# Minibinder design against a Micrococcaceae DUF559 protein

The target was a DUF559 domain-containing protein from Micrococcaceae.

Target sequence: MPRELLADQLRADRSGTALRALREIDMRAESIVEVDAQHLFRTNGIAYEAQVSIPGIGRVDFLLDGFLIVEIDGFAFHSQRADMLRDRDRNNASTVKGFAVLRYMPEHIWFNPDRVAAEIRAVLADRRQPTR

Starting binder sequence: MSEEERREELRIIKDYARRKMEMIERYRTSGNPHLQTVARKRFQLLAELWSALKKLGRRETAEYAEGKLRYLLSKYKDPELERMFERNR

The two are predicted to dock like this:
């Protein structure tokens, strides 16, 4: 998001809280780690799709082999109970629809990339195909 | 805004600023040039948060974020970080 547009959004949304500004800044920070995760996937020969909308679940960070959802929790601000409820609903819906889910922190991507790759490969090797 | 909402806002923003400062320091000291670039970009975003908090009148959280930025400036003596800080002063 351009700096001028961010400033305009903050002025237009002043009835909201500083938490809205924080969430907007955090979204920009999370995009950085998503690029690093893609690099990790490519260098390890892991096929992926980014920013996939899945019916009944919503948009996920990565979908691997049509089966494994990989989410990167940059700094998820569950500042309200509604945010937490939505996160739980998405997680449950993924399981009900037969997706595997792995959730990582940026630190896992940056400091433990070989472990991340090994975990992903293990899940994909032992996978069940989700019903669509 | 209720007192409970104000306290929760304060807690969330301070925790965020502290965690980002710690992350920036870890990435900068990693010896990895890519992570050092990420650290500078994360510093810029924390500085922009500081600026936004000031504009919203959130004095205590703005001062807290400023403290984290100044800690990093004093420790690493990086002119690029100083320019990012000054642009958001």
């Amino acid at each position: 998001m351009p700096r001028e547009l961010l400033a305009d959004q903050l002025r237009a949304d002043r009835s909201g809280t500083a938490l809205r500004a924080l969430r907007e800044i955090d979204m920009r920070a999370e995009s950085i780690v998503e690029v690093d995760a893609q690099h990790l996937f490519r260098t390890n020969g892991i096929a992926y799709e980014a920013q996939v909308s899945i019916p009944g679940i919503g948009r996920v960070d990565f979908l691997l082999d049509g089966f494994l959802i990989v989410e990167i929790d940059g700094f998820a601000f569950h500042s309200q109970r509604a945010d937490m409820l939505r996160d739980r609903d998405r997680n449950n819906a993924s399981t009900v629809k037969g997706f595997a889910v792995l959730r990582y922190m940026p630190e896992h991507i940056w400091f433990n990339p070989d472990r991340v790759a090994a975990e992903i490969r293990a899940v994909l090797a032992d996978r069940r195909q989700p019903t669509r | 805004m209720s007192e409970e909402e104000r306290r929760e806002e304060l807690r969330i923003i301070k925790d965020y600023a502290r965690r980002k400062m710690e992350m920036i320091e870890r990435y900068r000291t990693s010896g990895n040039p890519h992570l050092q670039t990420v650290a500078r970009k994360r510093f810029q975003l924390l500085a922009e948060l500081w600026s936004a908090l000031k504009k919203l009148g959130r004095r205590e959280t703005a001062e807290y974020a400023e403290g984290k930025l100044r800690y990093l400036l004093s420790k690493y003596k990086d002119p690029e970080l100083e320019r990012m800080f000054e642009r958001n002063r």

All structures and outcomes were computed rather than measured, with each effect judged by comparing predicted interfaces.

## 1. His34Tyr

With His34Tyr, predicted binding was weaker than in the template (the best design so far, here the starting binder). His34, on the binder's second helix, had hydrogen-bonded to the target's Asp36. The variant could not be placed reliably on the target, perhaps because the longer tyrosine could not reproduce that geometry.

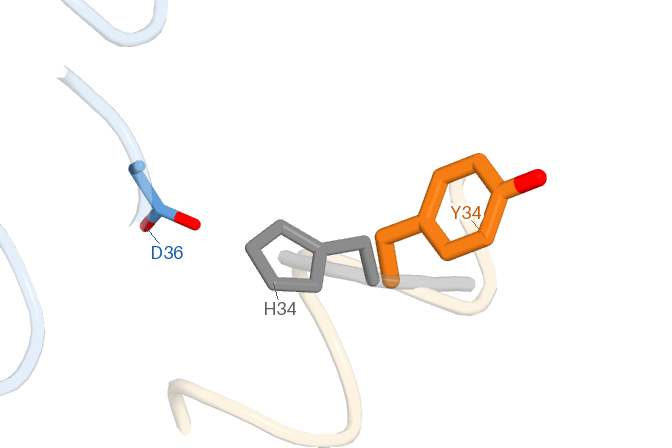
His34Tyr near target Asp36, laid onto the earlier pose, with the old side chain gray, the new one orange and target residues blue. The close-ups each come from a single predicted structure, whose polar contacts are dashed; the discussion ignores those that don't recur across predictions.

## 2. Tyr16Lys/Arg19Thr

Tyr16Lys/Arg19Thr was predicted to enhance affinity and became the template. On the first helix, Tyr16 had packed against target Leu22, Asp26 and Phe77 and hydrogen-bonded to Asp26. Lys16 kept only the Leu22 contact, while the binder's Lys20 gained a salt bridge to Asp26. Neither residue at position 19 touched the target consistently. The new charge pair may have helped, but neither swap could be credited alone.

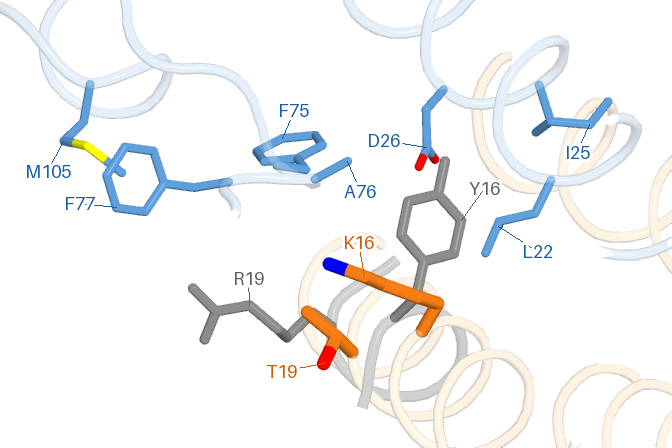
Tyr16Lys/Arg19Thr, with target residues including Leu22, Asp26 and Phe77.

## 3. Met23Phe

Built from the new template, Met23Phe was predicted to be a much weaker binder. Met23, on the first helix, had rested against target Phe75 and Glu107, and the variant had no dependable binding pose. A flexible methionine probably fitted a space that a rigid ring could not.

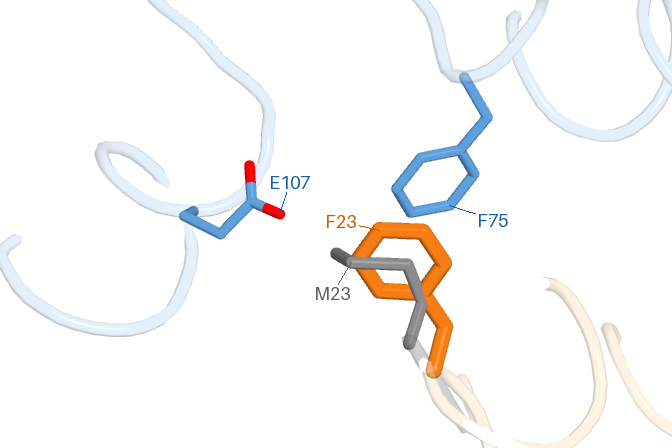
Met23Phe with target Phe75 and Glu107.

## 4. Tyr27Leu

The predicted effect of Tyr27Leu on binding was strongly favorable, and the swap was carried forward. Both side chains packed from the first helix against target Trp110 and Phe111. The binder's Met23 now reached Trp110 too, although its Arg42 lost a hydrogen bond to the backbone of target Ala29. The smaller, nonpolar leucine may have let the helix settle more snugly against the two rings.

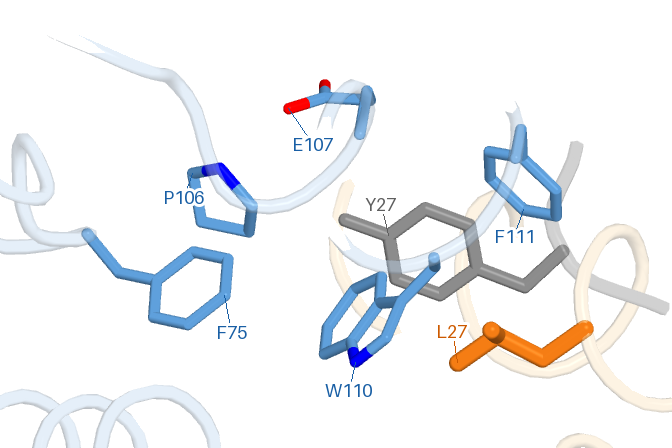
Tyr27Leu, with target residues including Trp110 and Phe111.

## 5. Leu45Ile/Leu53Met

The Leu45Ile/Leu53Met variant was modelled as a far weaker binder than the template. Both positions lay on the second helix. Leu45 had packed against target Arg28 and Ala29, whereas Ile45 met Ile25 in a shifted pose. Met53 leaned on target Ala18, which Leu53 had only grazed. Either isoleucine's branching near the backbone or methionine's longer reach could have displaced the helix.

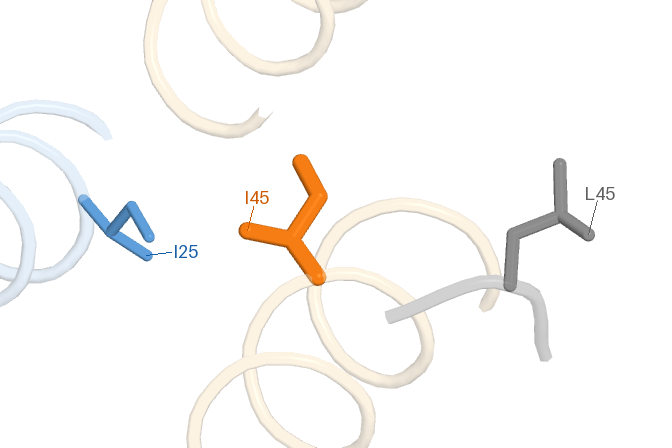
Leu45Ile with target Ile25, the old binder laid onto the new pose.

## 6. Lys20Met

With Lys20Met, predicted binding was about as strong as in the template, which stayed unchanged. Lys20 on the first helix had formed the salt bridge to target Asp26, while methionine only brushed Ile25. The bridge therefore seemed dispensable, which cast doubt on it as the source of the gain in step 2.

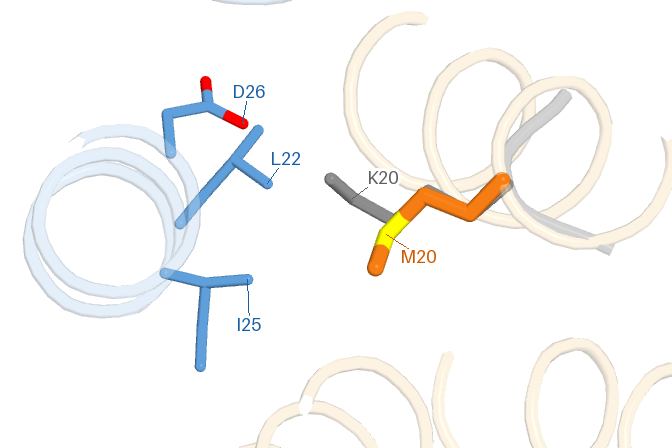
Lys20Met with target Leu22, Ile25 and Asp26.

## 7. Met1Asn

Met1Asn was computed to be affinity-neutral and was not kept. The binder's N-terminal methionine had lain against target Ser15, and asparagine made no lasting contact. Chain ends are often mobile, so this contact probably contributed little.

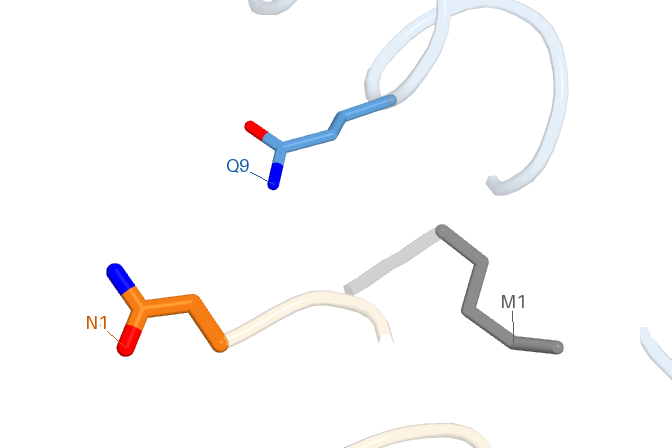
Met1Asn with target Gln9, the old binder laid onto the new pose.

## 8. Glu48Asp

Made from the same template, Glu48Asp was predicted to bind neither more nor less tightly and was set aside. Both acids formed a salt bridge from the second helix to target Arg28. The long, flexible arginine could presumably accommodate a partner one carbon shorter.

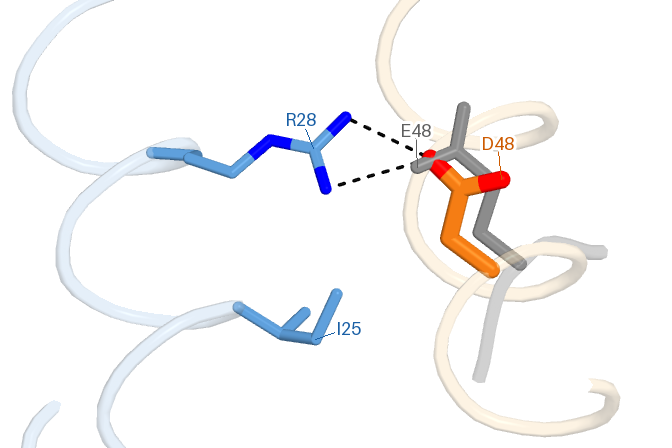
Glu48Asp with target Ile25 and Arg28.

## 9. Leu27Arg

The effect of Leu27Arg on predicted binding was severely detrimental. Leu27 had sat against target Trp110 and Phe111, and with arginine no trustworthy pose emerged. Arginine can stack on aromatic rings, but here its length and the cost of burying its charge likely outweighed any such benefit.

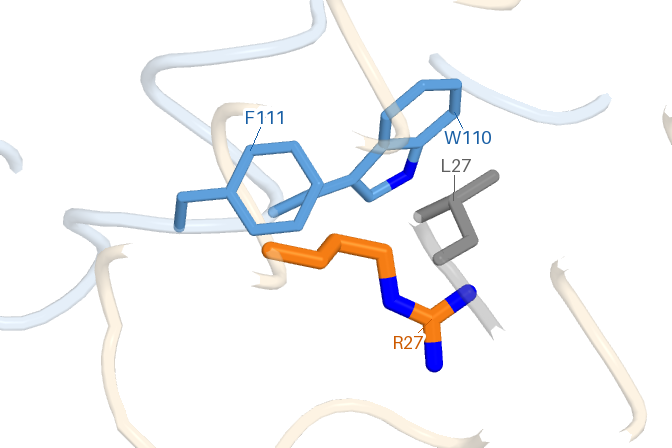
Leu27Arg with target Trp110 and Phe111, laid onto the earlier pose.

## 10. Leu35Pro

The Leu35Pro variant was expected to bind far more weakly than the template. Leu35 had covered target Trp110 and Phe111 from the second helix, and the variant's position on the target was uncertain. Proline offers less nonpolar reach and lacks a backbone NH, so it may have spoiled both the packing and the local helix shape.

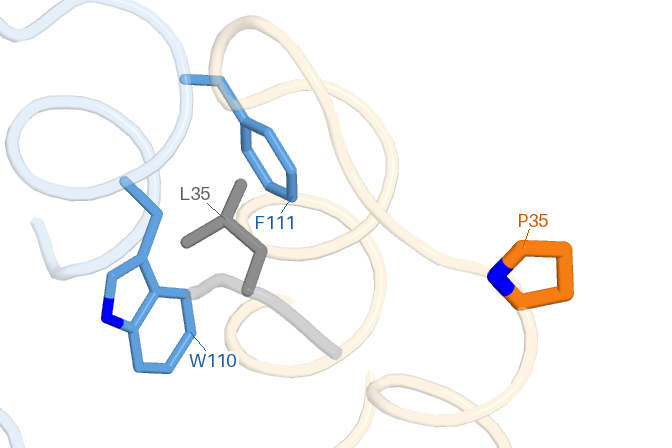
Leu35Pro with target Trp110 and Phe111, laid onto the earlier pose.

## 11. Thr61Ser

With Thr61Ser, modelled binding matched that of the template, which was retained. Neither side chain at this third-helix position engaged the target consistently. The binder's Ile13 picked up a contact with target Leu22, to no apparent benefit.

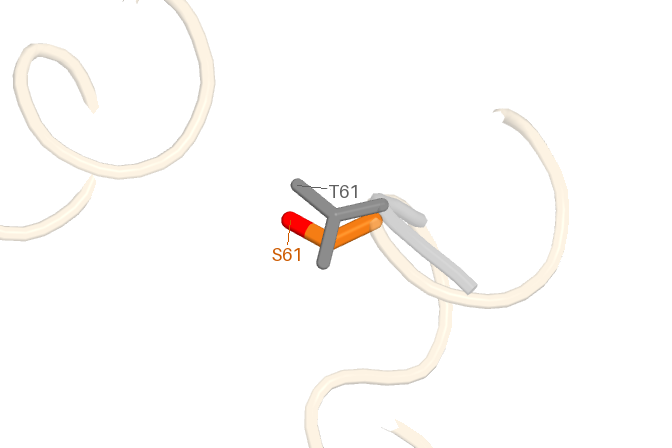
Thr61Ser, with no target residue close enough to be drawn.

## 12. Ser30Gln/Arg58Leu

Ser30Gln/Arg58Leu was predicted to reduce affinity sharply. Both residues sat in binder loops, where Ser30 had skimmed target Phe111 and Arg58 had packed against Ala18. The variant yielded no reliable pose. These modest contacts did not explain so large a loss, and the two swaps could not be separated.

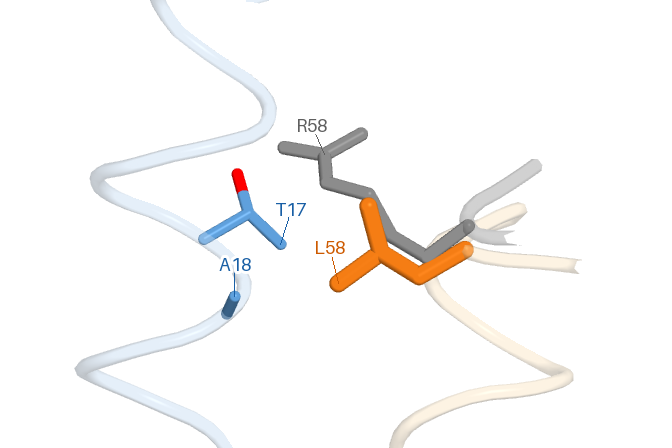
Arg58Leu with target Thr17 and Ala18.

## 13. Arg26Phe

Derived from the template, Arg26Phe was the weaker binder in the prediction. Both side chains packed from the first helix against target Phe111, so the contacts did not account for the drop. Arg26 had paired with target Glu107 in the starting design, and its charge may still have suited that neighborhood.

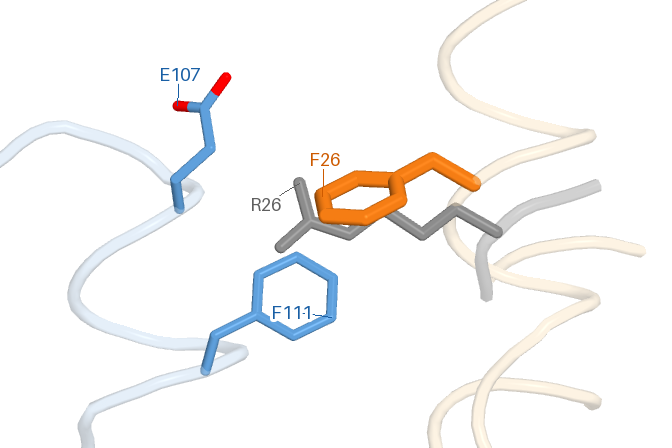
Arg26Phe with target Glu107 and Phe111.

## 14. Ala52Val

The computed effect of Ala52Val on binding was neutral, and alanine stayed. Both residues, on the second helix, made only glancing contact with target Ala21. The extra methyl groups apparently fitted without adding useful packing.

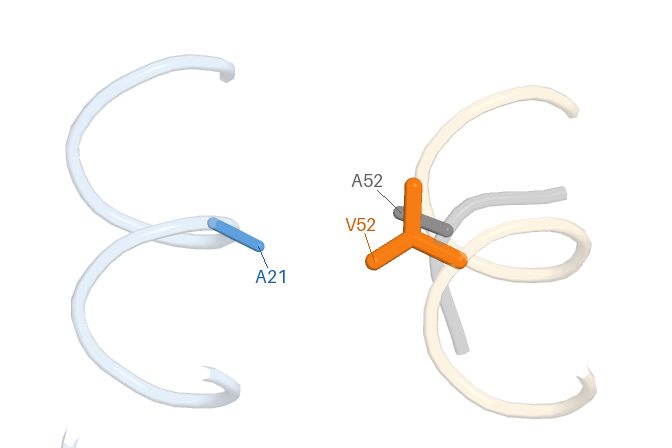
Ala52Val with target Ala21.

## 15. Leu35Tyr/Lys41Tyr

The Leu35Tyr/Lys41Tyr variant was a much weaker predicted binder than the template. On the second helix, Leu35 had contacted target Trp110 and Phe111, and Lys41 had lain against Ile32. No convincing pose remained. Together with step 10, this suggested that position 35 depended on leucine's shape, although Lys41Tyr could also have been responsible.

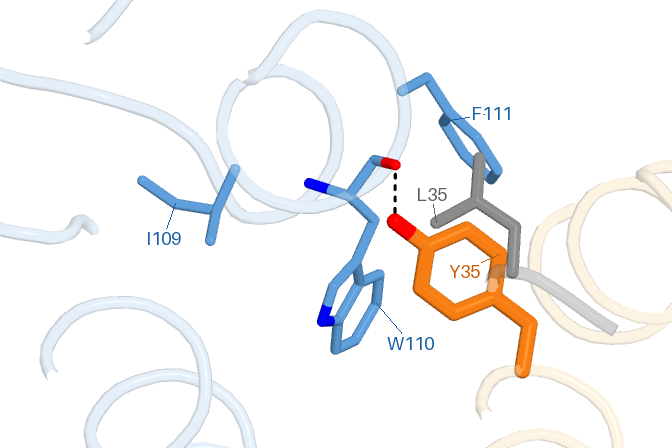
Leu35Tyr with target Ile109, Trp110 and Phe111.

## 16. Met84His

With Met84His, the predicted interaction was about as strong as in the template, and the swap was dropped. Neither residue at this fourth-helix position had a stable target contact. Elsewhere, the binder's His34 gained packing against target Asp36 and its Met1 left target Ser15, with no evident net effect.

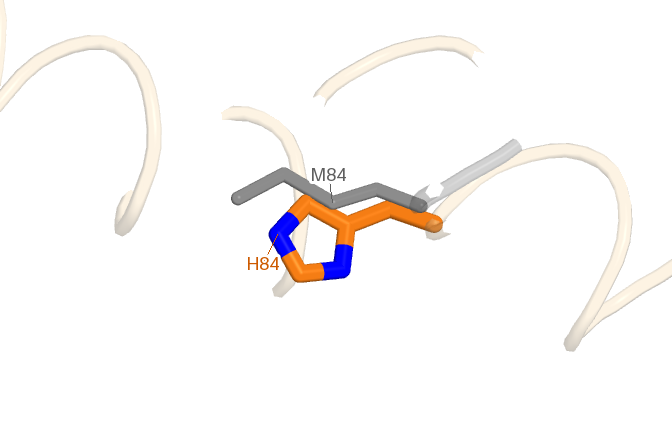
Met84His, with no target residue close enough to be drawn.

## 17. Val38Tyr

Val38Tyr was modelled as strongly affinity-reducing. Val38 had packed from the second helix against target Trp110, and tyrosine touched both Trp110 and Asp36. The binder's Arg42 regained its packing and backbone hydrogen bond at target Ala29, but its His34 lost the hydrogen bond to Asp36 and its Ile12 lost target Phe77. The large ring probably crowded His34 and disturbed the wider fit.

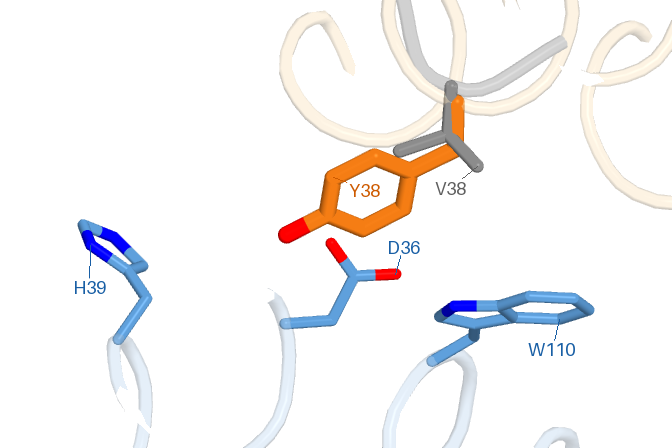
Val38Tyr with target Asp36, His39 and Trp110.

## 18. Leu27Trp

Built on the template, Leu27Trp was predicted to be by far the weaker binder. Tryptophan kept leucine's contacts with target Trp110 and Phe111 and added Phe75, while the binder's Arg42 gained packing on target Ala29. However, binder residues Met1, Ile12 and Met23 lost target Ser15, Phe77 and Glu107, respectively. As with tyrosine and arginine here, a side chain larger than leucine seemed to fit poorly.

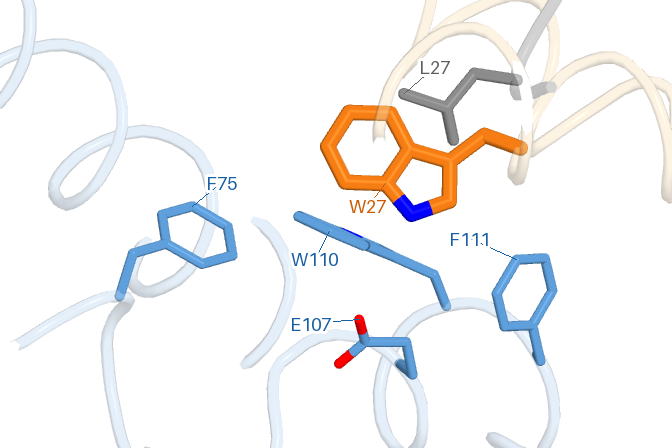
Leu27Trp with target Phe75, Glu107, Trp110 and Phe111.

## 19. Lys16Tyr/Arg42Leu

The predicted effect of Lys16Tyr/Arg42Leu on binding was favorable, and the variant became the template. In the preceding template's model, Lys16 had touched target Leu22 and Phe77 and hydrogen-bonded to the Phe75 backbone. The restored tyrosine packed against Leu22, Asp26 and Phe75 and hydrogen-bonded to Asp26. On the second helix, Arg42 had contacted target Phe75 and Trp110, whereas leucine lay against Ala29 and Trp110.

The binder's Lys20 gave up its Asp26 salt bridge and, along with Met23, packed against Phe75, while its His34 gained packing on target Asp36. Removing a charge from this largely nonpolar area may have helped, but neither swap was tested alone.

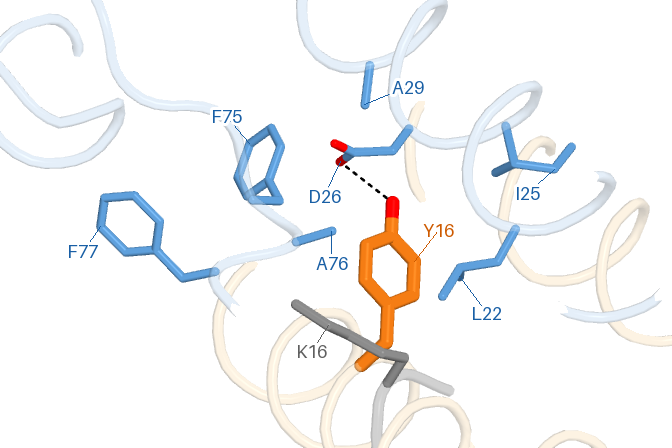
Lys16Tyr, with target residues including Leu22, Asp26 and Phe75.

## What the predictions favored

The best design came from step 19. It differed from the start by Arg19Thr/Tyr27Leu/Arg42Leu, had a confidently modelled interface and was predicted to bind far better.

Final binder sequence: MSEEERREELRIIKDYARTKMEMIERLRTSGNPHLQTVARKLFQLLAELWSALKKLGRRETAEYAEGKLRYLLSKYKDPELERMFERNR

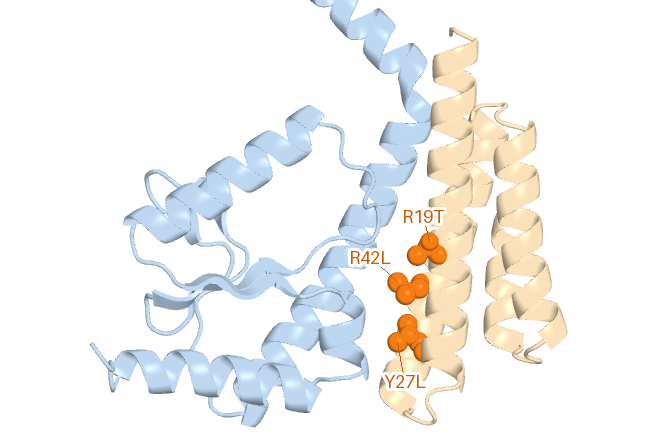
The whole final complex, with the target pale blue, the binder pale orange and side chains that differ from the start as orange spheres.

The predictions favored compact or flexible nonpolar side chains around target Trp110 and Phe111, supplied by the binder's Met23, Leu27, Leu35, Val38 and Leu42. Leucine at position 27 gave the clearest single gain. A second, largely nonpolar stretch of the target, including Ala18, Leu19, Leu22, Ile25 and Ala29, was covered mainly by the binder's Ile12, Ile13, Leu45, Leu49 and Leu56, though most of these were never varied.

Among the binder's polar residues, His34, facing target Asp36, was preferred to tyrosine, and Arg26 to phenylalanine. Either acid served at position 48 opposite target Arg28. Tyr16 hydrogen-bonded to target Asp26, but both tyrosine and lysine appeared in improved designs, and the Lys20 salt bridge seemed optional. The swaps at binder positions 1, 52, 61 and 84 made little difference.

The predictions argued against large rings at binder positions 23, 27 and 38, arginine at 27 and proline at 35. Near the target's aromatic patch, they favored a close fit over added bulk, even when the bigger side chain reached more of the target.